A minibinder against a bacterial nucleotidyltransferase domain

A phenylalanine presents its aromatic ring from a helix of the target, a bacterial nucleotidyltransferase domain-containing protein. Small, mostly nonpolar residues share that helix, and charged loops lie nearby. The binder is a helical protein of 63 residues. All structures and changes in binding described here are computed, not measured.

Target sequence: MPTALEMKPEEWRKFKPGRKVATRAAQSKYLKKRRAKGLELAKKASLLLRQRYGAKRVVLFGSLARTKTFSSWSDIDLAAWGIAPDKFFSAVAAVTGLSPDFRIDLVEPDTCREAMKDSIQKHGIEI

Starting binder sequence: MLEEFRKYSREQKIRVLDALESRMYYFFAEAEKNGGKLSKREIRMFNNMLDLYVALMDEMRKD

The phenylalanine is the target's Phe89, and the binder initially meets it with Met1, Val16, Ala19, Leu20 and Arg23. Each mutant carries its substitutions in the binder and is compared with the incumbent, the best design up to that point.

What happens when leucine 20 goes to alanine in the second helix and methionine 49 to valine in the third?

Result: The mutant is expected to be a stronger binder and becomes the incumbent. Ala20 still touches the target's Phe89, and the binder's Val49 and Leu52 now reach it too, although its Arg23 loses a salt bridge to target Glu108. Shorter side chains may let both helices close around the ring, but this pair alone cannot apportion the credit.

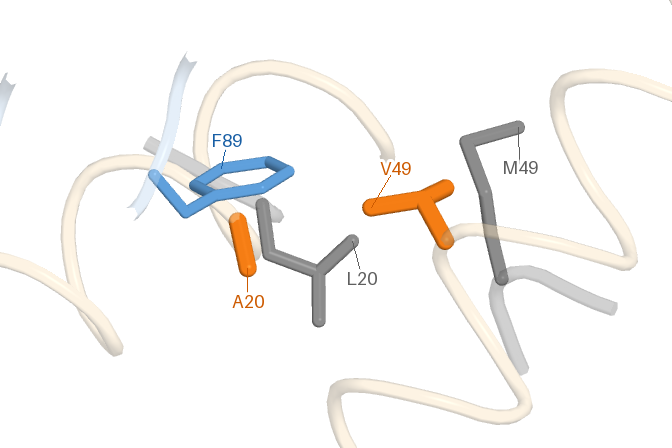
Leucine 20 to alanine and methionine 49 to valine beside Phe89, with old side chains gray, new ones orange and target residues blue. These views use one predicted model apiece and draw its polar contacts as dashes; only those that persist from model to model count as bonds in the text.

How does glutamate 4 to leucine, in the first helix, fare?

Result: It is predicted to be deleterious. Glu4 hydrogen-bonds to the target's Ser90, which a leucine side chain cannot do. The mutant cannot be placed reliably on the target, so the lost bond is only a likely cause.

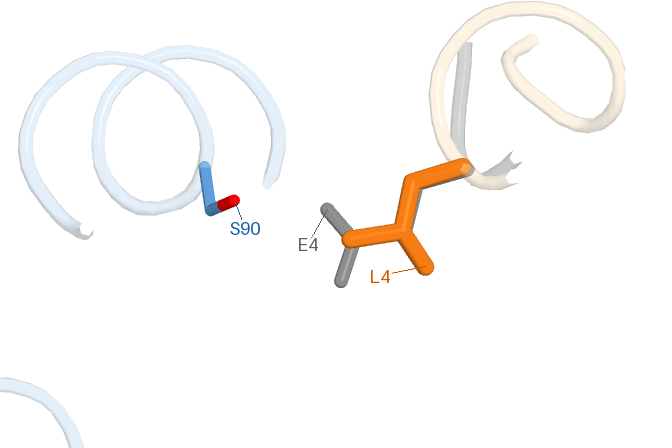
Glutamate 4 to leucine, with the target's Ser90.

What about tyrosine 8 to phenylalanine, in a loop, with glutamine 12 to methionine, in the second helix?

Result: The pair comes out behind in the prediction. In the incumbent, both residues rest on target Ala93, and Gln12 also hydrogen-bonds to its backbone and touches target Thr96. Methionine would forfeit that bond, but the mutant's pose is uncertain and either substitution could be responsible.

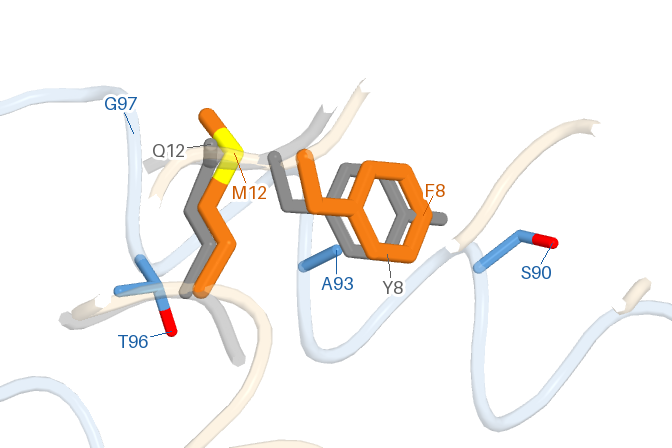
Tyrosine 8 to phenylalanine and glutamine 12 to methionine, with the target's Ser90, Ala93, Thr96 and Gly97.

What does alanine 19 to tryptophan do in the second helix?

Result: A far weaker binder is expected. Ala19 lies against the target's Phe89 and Val92, probably leaving no room for a double ring. No dependable bound arrangement emerges for the mutant.

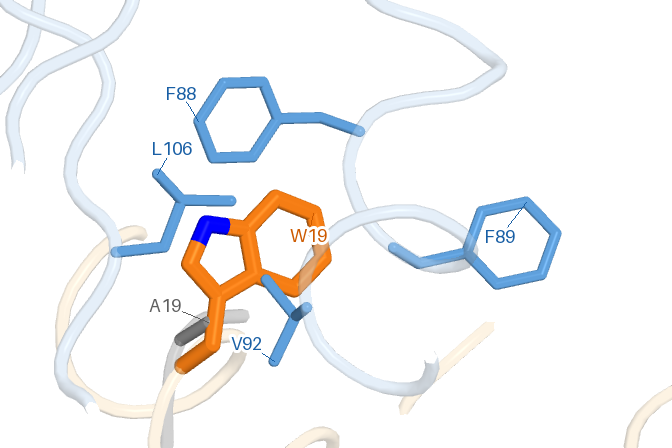
Alanine 19 to tryptophan, with the target's Phe88, Phe89 and Val92.

What is the effect of arginine 15 to alanine, one turn earlier?

Result: It is predicted to be neutral, and the incumbent stays. Arg15 forms a salt bridge with target Asp105 but also lies against the positively charged target Arg103. Alanine gives up both and keeps the contact with target Thr96, while the binder's Gln12 gains one with target Gly97. The lost attraction and lost repulsion may roughly cancel.

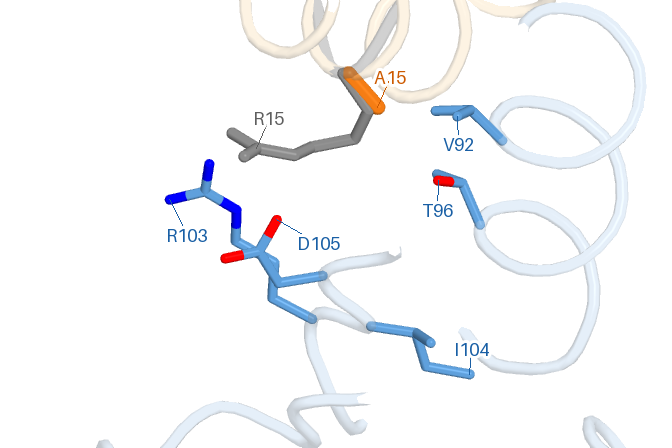
Arginine 15 to alanine, with the target's Thr96, Arg103 and Asp105.

And methionine 1 to proline, at the start of the chain, with arginine 15 to tyrosine?

Result: This mutant falls far behind in the prediction. Its position on the target is unresolved, so the new contacts are unknown. Since alanine is tolerated at 15, losing arginine is an unlikely explanation. Tyrosine may crowd target Thr96 and Arg103, or the binder may miss Met1's contact with target Phe89.

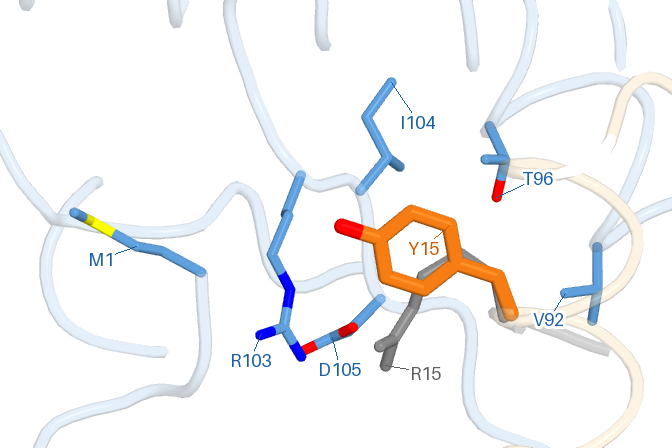
Arginine 15 to tyrosine, with the target's Thr96, Arg103 and Asp105.

How does alanine 19 to proline compare?

Result: It is predicted to be strongly deleterious, and no trustworthy pose is found. Proline lacks the backbone hydrogen that a helix uses for bonding, so it plausibly distorts the stretch where Ala19 meets target Phe89 and Val92.

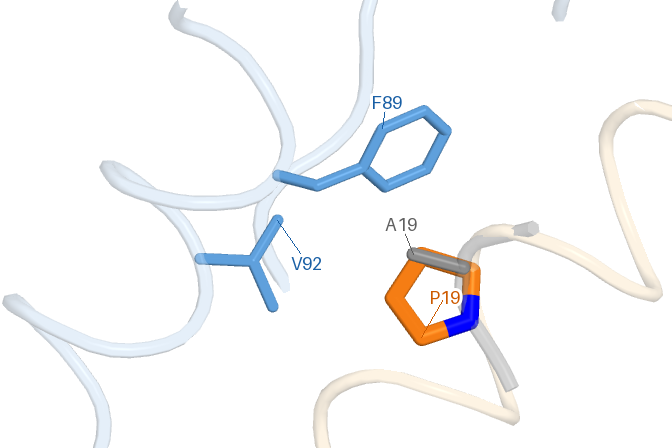
Alanine 19 to proline, laid onto the earlier design's pose, with the target's Phe89 and Val92.

What follows from alanine 20 to leucine, which restores the starting residue?

Result: The mutant is expected to be a weaker binder. Ala20's snug contact with target Phe89 gives way to an uncertain pose. Because the binder keeps Val49, this isolates position 20: in this setting the smaller side chain is favored, perhaps because it leaves room for the ring.

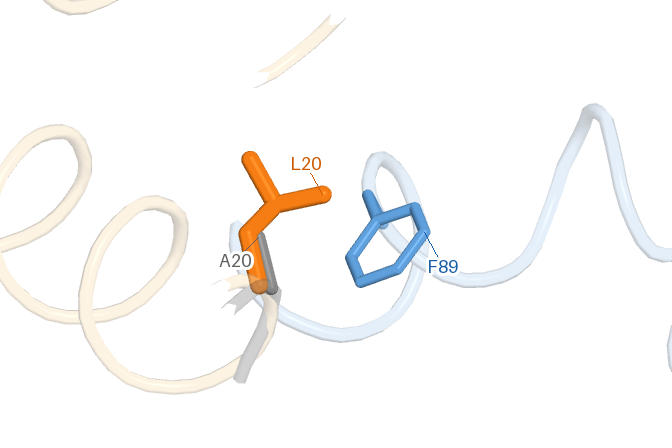
Alanine 20 to leucine, with the target's Phe89.

What does reversing a charge in the second helix, aspartate 18 to arginine, achieve?

Result: The mutant comes out far ahead in the prediction and is the new incumbent. Neither residue makes a lasting contact with the target. However, the binder's Arg23 now lies on target Pro85, hydrogen-bonds to its backbone and regains the salt bridge to target Glu108, while binder Ala19 leaves target Val92. The effect seems indirect, and the contacts do not reveal its cause.

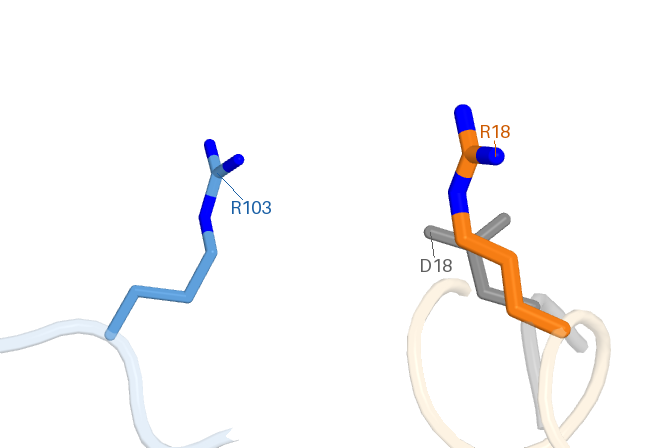
Aspartate 18 to arginine, with the target's Arg103.

How does arginine 23 to lysine, in the second helix, fare with leucine 38 to phenylalanine, in a loop?

Result: Together they are predicted to be strongly deleterious. Lysine keeps target Glu108 and Phe89 and reaches target Phe88 and Thr111, but abandons target Pro85. The binder's Val49 also loses target Phe89. Lysine's single amino group may be unable to span arginine's partners, though Phe38, away from the interface, could contribute.

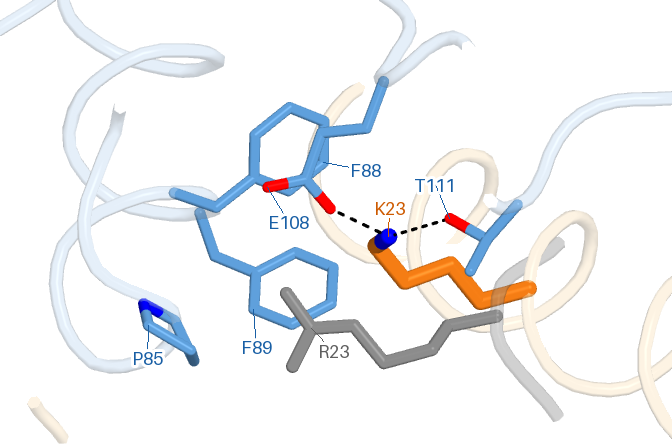
Arginine 23 to lysine, with the target's Pro85, Phe89, Glu108 and Thr111.

What about glutamate 11 to threonine with tyrosine 26 to phenylalanine, at opposite ends of the interface?

Result: A weaker binder is expected. Thr11 only grazes target Thr96 and lacks glutamate's salt bridge to target Arg103. Phe26 keeps target Thr111 and adds target Cys112, but the binder's Arg23 slips off target Pro85. Either substitution might account for the decline.

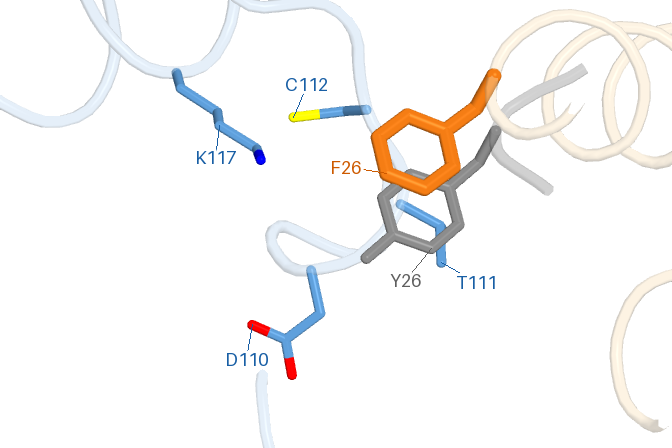
Tyrosine 26 to phenylalanine, with the target's Asp110, Thr111 and Cys112.

What does tyrosine 26 to phenylalanine do alone?

Result: It too comes out behind in the prediction. The ring still meets target Thr111, yet binder Glu11 loses its packing on target Thr96, and binder Arg23 its packing on target Pro85. The hydroxyl may suit this polar loop, although it shows no hydrogen bond to the target.

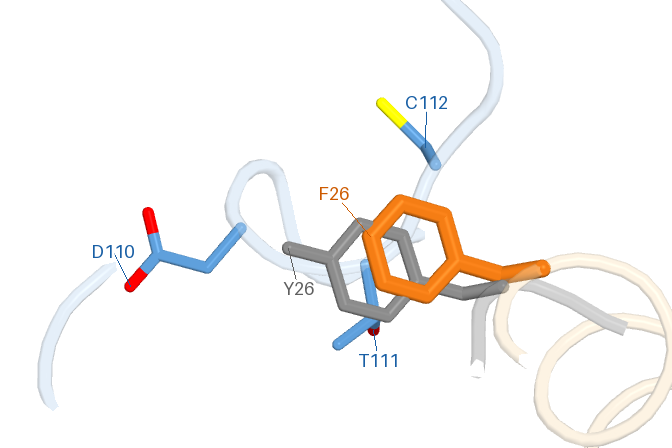
Tyrosine 26 to phenylalanine as a single substitution, with the target's Asp110, Thr111 and Cys112.

What happens with alanine 19 to serine?

Result: The mutant is expected to be a much weaker binder. Serine touches target Val92 as well as Phe89, but binder Glu11 loses its salt bridge to target Arg103 and binder Arg23 leaves target Pro85. Taken with tryptophan and proline, this suggests that position 19 needs something small, nonpolar and helix-friendly.

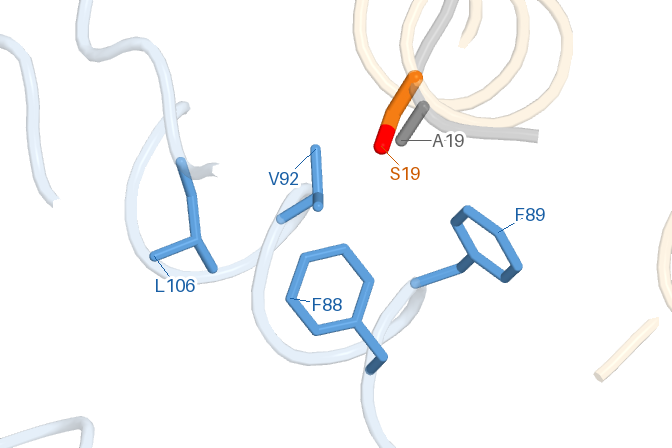
Alanine 19 to serine, with the target's Phe88, Phe89 and Val92.

How does asparagine 48 to phenylalanine, in the third helix, compare?

Result: It lands far behind in the prediction. Asn48 makes no steady contact, and the new ring merely brushes target Pro85, Asp86 and Phe89. Meanwhile binder Arg23 trades target Pro85 for Thr111, so the bulk may disturb a good contact while supplying little of its own.

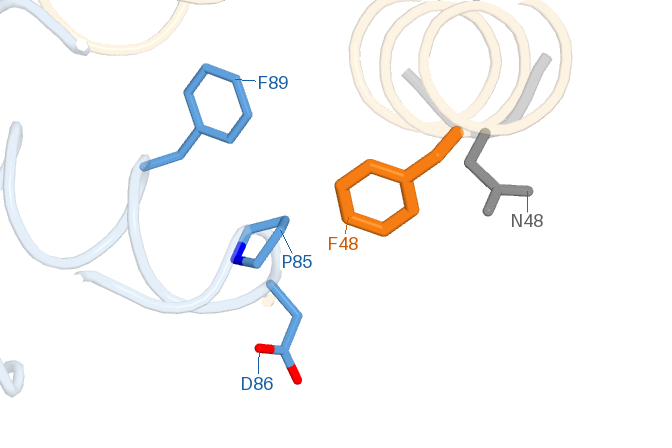
Asparagine 48 to phenylalanine, with the target's Pro85, Asp86 and Phe89.

What is the effect of arginine 23 to glutamine?

Result: It is predicted to be strongly deleterious. Shorter and uncharged, glutamine retains target Phe89 but neither Pro85 nor the salt bridge to Glu108. This single substitution, read alongside the lysine mutant, suggests that arginine's reach and branched, charged tip matter together.

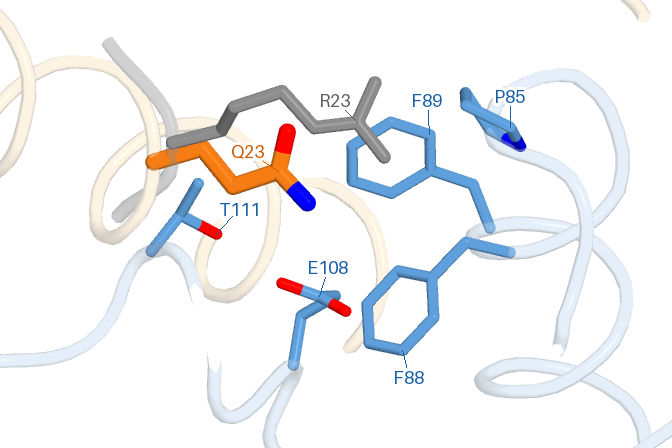
Arginine 23 to glutamine, with the target's Pro85, Phe89 and Glu108.

What does phenylalanine 27 to tyrosine, in the second helix, do?

Result: It is predicted to be beneficial, and the mutant takes over as incumbent. Phe27 has no steady contact, whereas tyrosine just reaches target Thr111, and the binder's Met45 settles on target Pro85. A hydroxyl may suit this polar edge, but such modest changes explain the gain only partly.

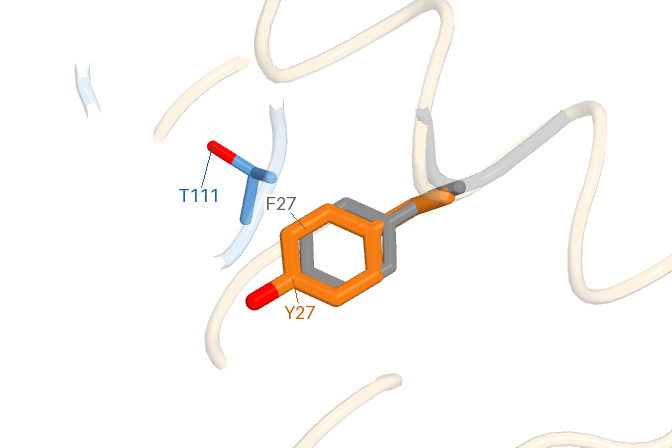
Phenylalanine 27 to tyrosine, with the target's Thr111.

How does alanine 29 to aspartate, in the second helix, fare with lysine 62 to alanine, in the third?

Result: The pair is expected to make a weaker binder. Asp29 adds a salt bridge to target Arg113, while position 62 stays clear of the target. The contacts do not explain the decline. Aspartate's poor fit to helices or the loss of lysine's charge might outweigh the new bridge.

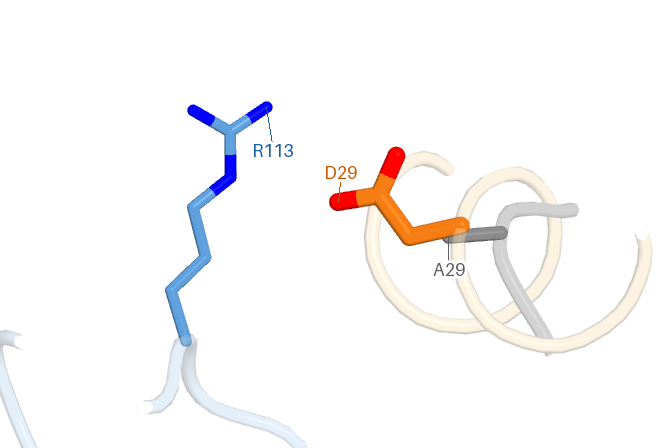
Alanine 29 to aspartate, with the target's Arg113.

The best design overall carries aspartate 18 to arginine, leucine 20 to alanine, phenylalanine 27 to tyrosine and methionine 49 to valine. It is expected to be a far stronger binder than the starting design, and its interface is modelled with confidence.

Final binder sequence: MLEEFRKYSREQKIRVLRAAESRMYYYFAEAEKNGGKLSKREIRMFNNVLDLYVALMDEMRKD

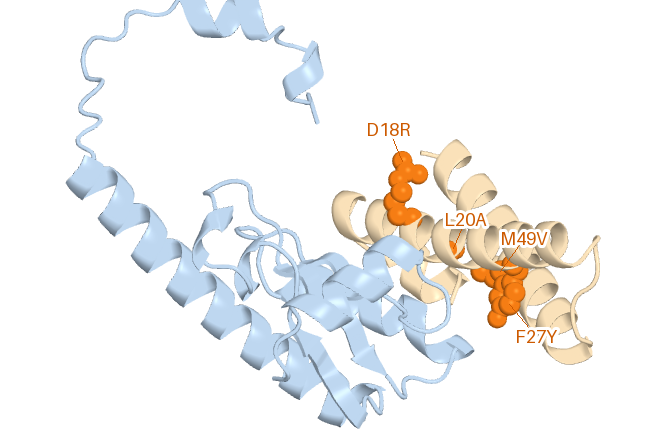
The whole final complex, with the target pale blue, the binder pale orange and side chains that differ from the start as orange spheres.

The predictions favor a close nonpolar cradle for the target's Phe89, formed by the binder's Met1, Val16, Ala19, Ala20, Val49 and Leu52, with alanine preferred at 19 and 20. They favor arginine at binder position 23, linking target Pro85, Phe89 and Glu108, with binder Met45 also on Pro85. At the edges they favor keeping the hydrogen bonds from binder Glu4 to target Ser90 and, less certainly, from binder Gln12 to the backbone of target Ala93, plus tyrosines at 26 and 27 near target Thr111. Arginine is strongly preferred to aspartate at binder position 18 despite making no steady contact, while position 15 tolerates alanine.

In the binder, the predictions argue against bulk at 19, 20 or 48, proline or a polar group at 19, and replacing Arg23. An added contact is not enough to improve predicted binding, especially when it comes with the loss of Arg23's hold on the target's Pro85.